# Editing a minibinder against a DinB-like protein

The target is a DinB-like domain-containing protein from an Acidobacteriota bacterium. Its site spans several helices, short stretches of strand and nearby loops, including the C-terminal tail.

Target sequence: MEAACSLERLPGIGLLEQTPMILEKLLLAVPPEMLEWKPSTERWSVSEVLGHLAETEETFRERTRRMIEEDLPFLESYDQNASHAAGNYSGRPAREQLKRFCHKRDRALAWLRYLPAGVATRTGRHAELGQITVGELMNEWAFHDLGHIRQIAELYRARAFYPEMGAFQRYYTVRP

Starting binder, 68 residues: MEKMITITINYAGKTEIIEITEEELKELIRKTDEYESPIPGKVSLEMEKDLGWITIEVDAEDVKEALQ

All structures and outcomes here are computed predictions; none has been measured. Each mutant is made from the running best and compared with it, beginning with the starting binder, which the model cannot place confidently on the target. Edits always refer to binder residues.

## E36P/V43A

Problem: Is E36P/V43A a good idea or a bad idea for binding?

Solution: A bad idea; predicted binding drops, and both edits are discarded. Neither design docks convincingly, so contacts offer no explanation. Proline and alanine are generally poor strand formers, and may unsettle the binder's third and fourth strands.

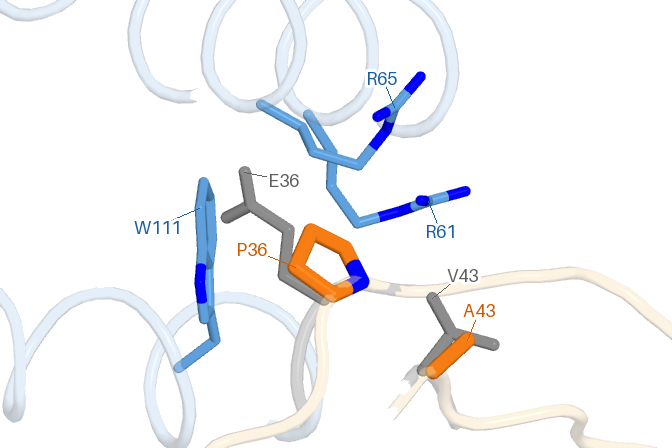
E36P/V43A, with the old binder laid onto the new pose, showing old side chains in gray, new ones in orange and target R61, R65 and W111 in blue. Here and below, any dashes link polar atoms that lie close in one sampled model; the discussion ignores those that don't recur across predictions.

## K31R

Problem: Would K31R tighten or loosen the grip on the target?

Solution: Loosen it, the model predicts, so K31 stays. The edit preserves a positive charge in the first helix, but without a reliable pose for either design, the cause is unclear.

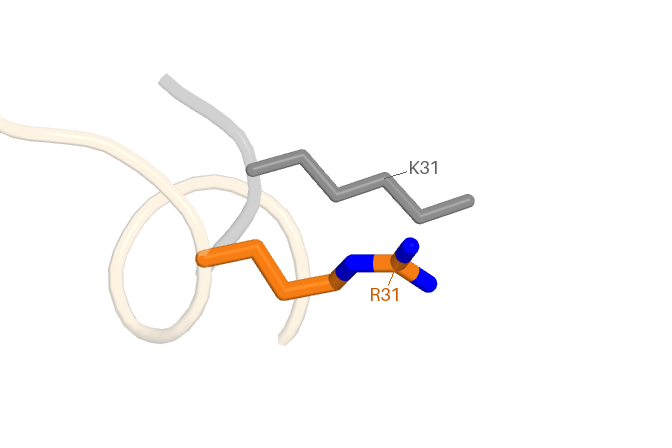
K31R, with the old binder laid onto the new pose and no target residue close enough to draw.

## D50N/L67Q

Problem: What does D50N/L67Q do to the strength of the complex?

Solution: It greatly strengthens the predicted complex and becomes the running best. A defined pose emerges. Loop residue N50 rests against target S77 and E128, hydrogen bonding to E128 and the Y78 backbone. Q67, in the second helix, lies against target R175. A neutral amide plausibly suits E128 better than a repelling aspartate, though either edit could be responsible.

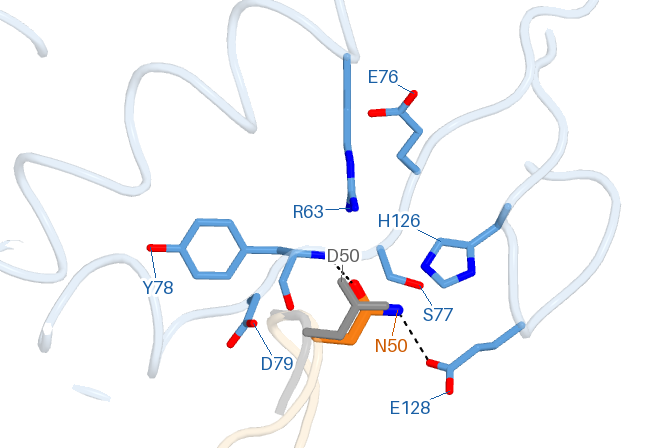
D50N among target residues including S77, Y78 and E128.

## E34L

Problem: Should the E34L mutant bind worse than the running best?

Solution: No, it is predicted to bind far better, and it becomes the running best. In the third strand, E34 only grazed target E154, T173 and R175, whereas L34 nestles against V174. Binder V43 and V63 also reach V174, and K64 meets T173. Replacing a charge with a hydrophobic group seems to help the target's tail settle against the binder.

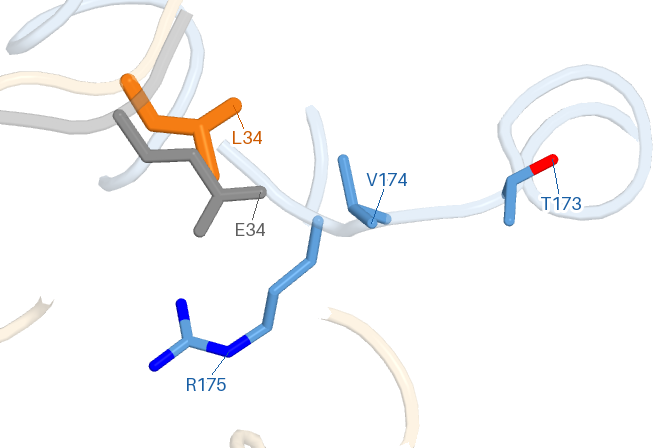
E34L beside target T173, V174 and R175.

## Y11E/Y35D

Problem: Is Y11E/Y35D good or bad for binding?

Solution: Bad; predicted binding falls sharply, and both tyrosines stay. Y11, in the first strand, touched and hydrogen bonded to target E128, while Y35, in the third, lay against R150 and E154. The mutant has no dependable pose. Each edit puts an acid where a ring met a target glutamate, so repulsion and lost packing are both plausible.

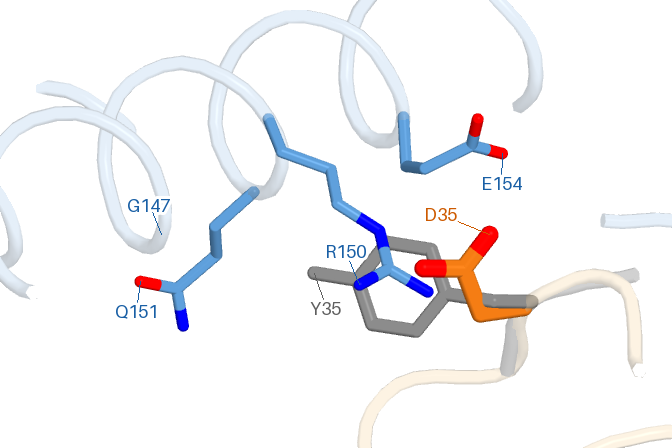
Y35D, laid onto the earlier pose, with target G147, R150, Q151 and E154.

## E16K

Problem: Would E16K tighten or loosen the grip?

Solution: Neither, according to the prediction, and it is not carried forward. This second-strand position makes no lasting target contact with either side chain, which probably explains why reversing its charge is tolerated.

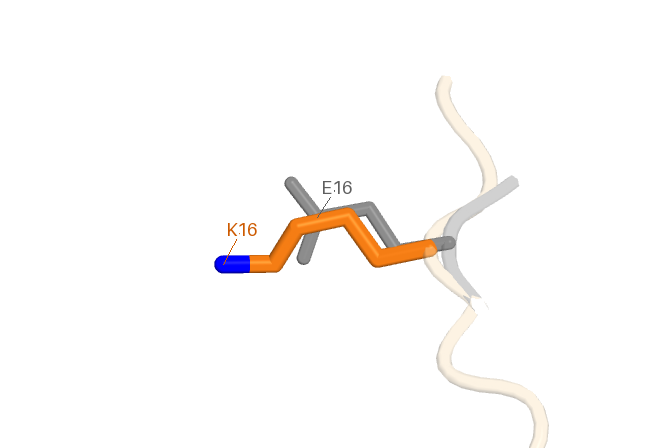
E16K, with no target residue near enough to show.

## E48Q/N50Y

Problem: What does E48Q/N50Y do to the strength of the complex?

Solution: It severely weakens the predicted complex and is dropped. E48, in the fourth strand, hydrogen bonded to target H52, H144 and H148 and, through its backbone, Q80. Q48 instead leans on target W44. Y50 abandons N50's partners for target H52, E55, T56, T59 and A82, while binder Y11 switches from target E128 to D79. The binder appears to shift, and its new contacts seem not to compensate. The lost charge, the added bulk or both could be responsible.

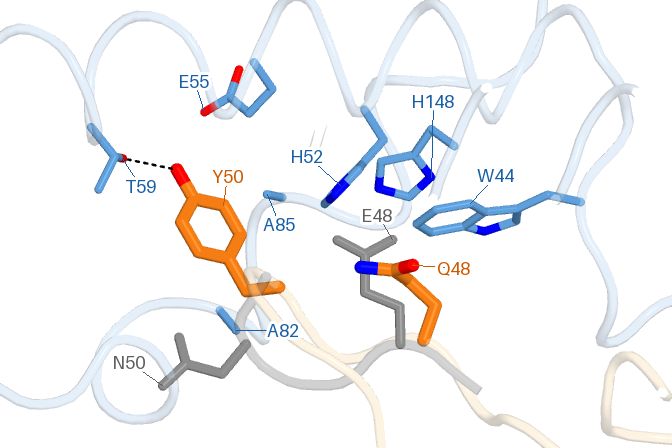
E48Q/N50Y, with the old binder laid onto the new pose, near target W44, H52, E55, T59 and A82.

## A12M

Problem: Is the A12M mutant expected to bind worse than the running best?

Solution: Yes, predicted binding is worse, so A12 stays. This loop alanine only brushed target L129. Methionine presses against both E128 and L129, but binder Y11 stops packing against E128. The longer side chain may crowd out a more useful neighbour.

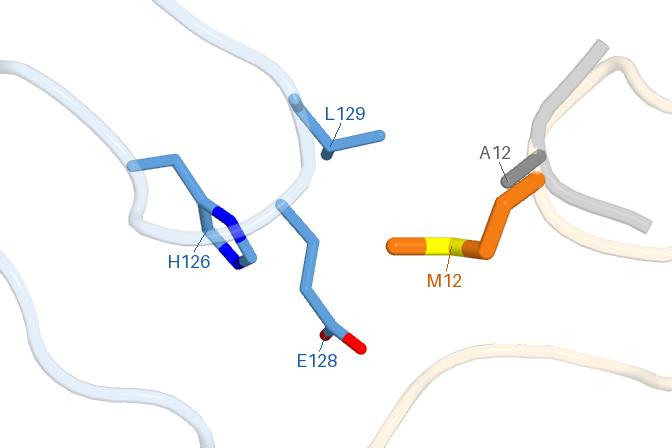
A12M near target H126, E128 and L129.

## T32W/I39E

Problem: Is T32W/I39E a good move or a bad one?

Solution: A good one; predicted affinity rises, making this the running best. The contacts do not explain why. Both positions lie in loops: T32's backbone hydrogen bond to target R43 gives way to a glancing touch from W32, and position 39 has no persistent contact before or after. Binder D33 and L34 even lose their packing against target Q151 and V174, respectively.

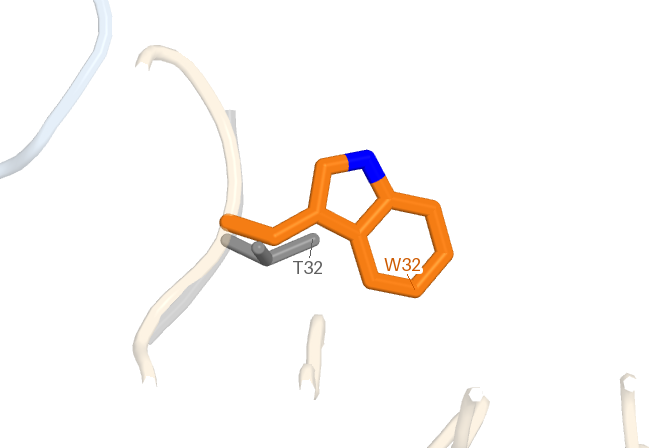
T32W, with no target residue within drawing range.

## E48S/K64I

Problem: Would E48S/K64I tighten or loosen the grip?

Solution: Loosen it, in the model, so neither edit is kept. S48 retains the backbone bond to target Q80 but loses the bonds to H52, H144 and H148, probably because serine is too short. In the second helix, I64 adds target V174 to K64's contact with T173. Binder L34 regains V174, but A60 and V63 lose touch with the tail. Losing the histidine bonds is a likely cost, though it is not isolated here.

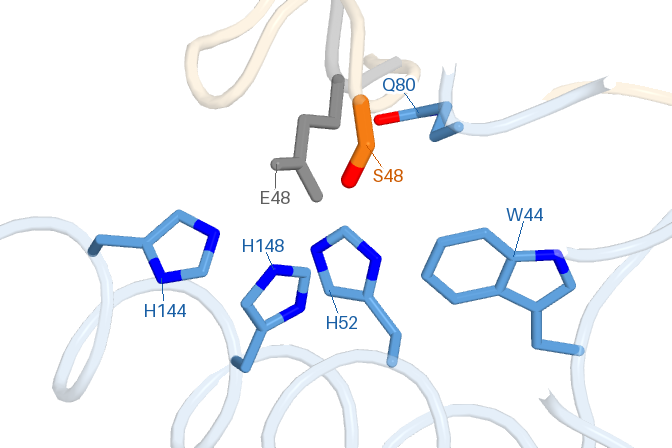
E48S with target W44, H52, Q80, H144 and H148.

## K31I/D33E

Problem: How does K31I/D33E affect the strength of the complex?

Solution: Predicted strength drops steeply, and the pair is discarded. K31 lay against target E42, while D33, in the third strand, formed a salt bridge with R43 and a hydrogen bond with Q151. The mutant cannot be placed reliably. Isoleucine removes a positive charge beside an acid, and glutamate may be too long for aspartate's geometry; either could matter.

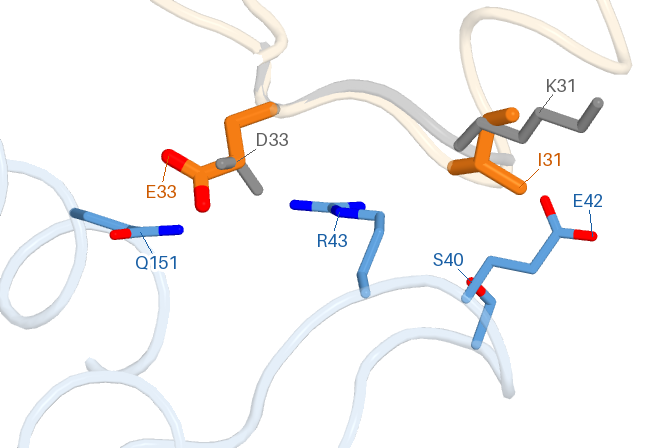
K31I/D33E, laid onto the earlier pose, with target S40, E42, R43 and Q151.

## R30E/E61R

Problem: Should R30E/E61R bind worse than the running best?

Solution: No, predicted binding is about the same, and the running best stands. In the first helix, E30 loses R30's salt bridge with target E42 but keeps the backbone bond to S40. In the second, E61 only skimmed target T173, and R61 finds no regular partner. The salt bridge looks dispensable, unless the edits offset each other.

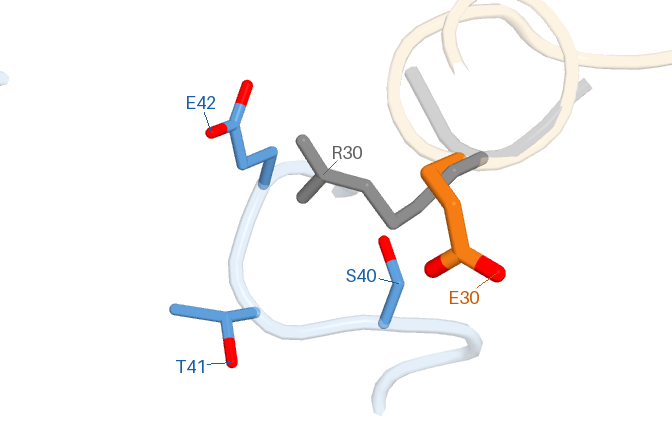
R30E beside target S40, T41 and E42.

## W32D

Problem: Is W32D a good idea or a bad idea?

Solution: A bad idea; computed binding declines, so W32 stays. D32 restores the backbone bond to target R43, and binder D33 and L34 recover their packing against Q151 and V174. Tryptophan is thus favored over aspartate for reasons the contacts do not reveal, perhaps involving the binder's own loop shape.

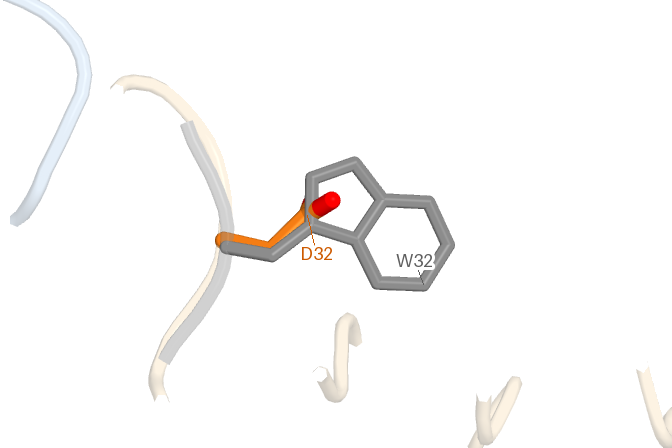
W32D, with no target residue close enough to appear.

## Y35Q/E48N

Problem: Would Y35Q/E48N tighten or loosen the grip?

Solution: It is predicted to loosen it drastically, and both edits are dropped. Y35 covered target R150, Q151 and E154, and E48 bonded to the histidines; with amides in their place, no trustworthy pose remains. Glutamine lacks the ring's broad face, and asparagine lacks glutamate's reach and charge, but their effects cannot be separated.

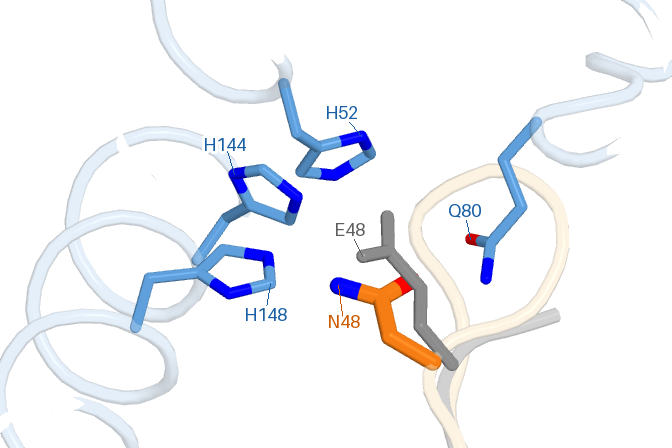
E48N, laid onto the earlier pose, with target H52, Q80, H144 and H148.

## Y35G/Q67L

Problem: What does Y35G/Q67L do to the strength of the complex?

Solution: It greatly weakens the predicted complex and is not kept. Glycine leaves Y35's patch uncovered and may destabilize the strand. Q67 packed against and hydrogen bonded with target R175, whereas L67, which has no polar side-chain group, only grazes V174. Both losses may contribute.

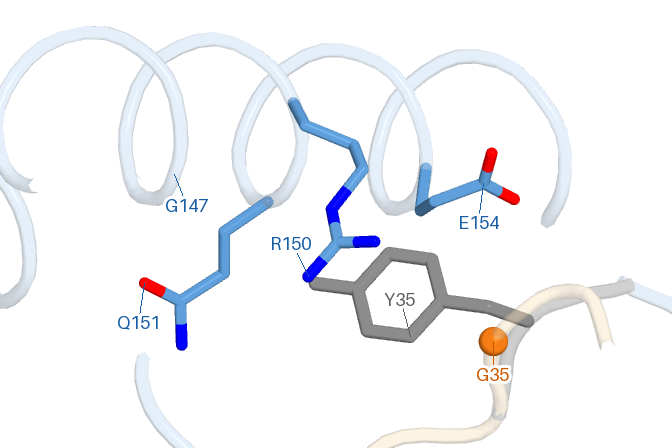
Y35G near target G147, R150, Q151 and E154.

## The final design

The overall best is the T32W/I39E mutant, which carries T32W/E34L/I39E/D50N/L67Q relative to the start. It is predicted to bind far better than the starting binder, with a confidently modelled interface.

Final sequence: MEKMITITINYAGKTEIIEITEEELKELIRKWDLYESPEPGKVSLEMEKNLGWITIEVDAEDVKEAQQ

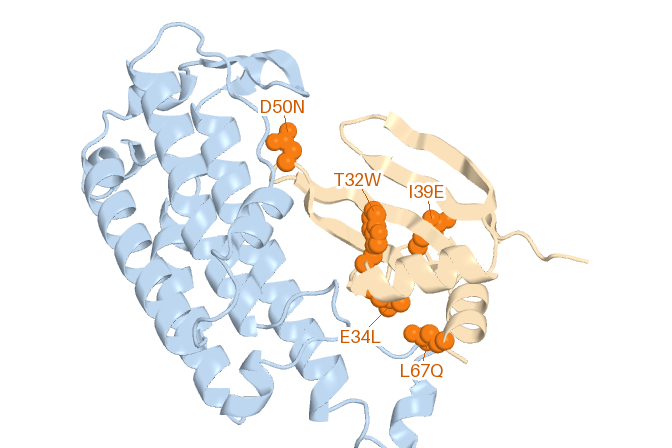
The final complex, with the target in pale blue, the binder in pale orange and side chains that differ from the start as orange spheres.

## What this target wants

The predictions favor glutamate at binder position 48, reaching target H52, H144 and H148, and tyrosine at 35, across R150, Q151 and E154. Every mutant replacing either fares worse, although each also carries a second edit. Near target E128, they favor neutral hydrogen bonders, Y11 and N50, with a small residue at 12. Binder K31 and D33 complement the charges of target E42 and R43.

Along the target's tail, the models favor hydrophobic V43 and V63 against V174, A60 and K64 against T173, and polar Q67 at R175. Leucine beats glutamate at 34, although its direct contact does not persist, and tryptophan beats aspartate at 32 for unclear reasons.

Other modelled contacts were never probed in the docked complex. Binder L51 lies against target T56, T59, F60 and Y78, and W53 against F143, G147 and H148, while E36 and E46 form salt bridges with target R157 and R150, respectively.

The predictions argue against acids facing target E128 or E154, extra bulk at 12 or 50, and shortening or neutralizing E48. Charge reversals appear tolerated at 16, and at 30 and 61 together, but bring no predicted gain.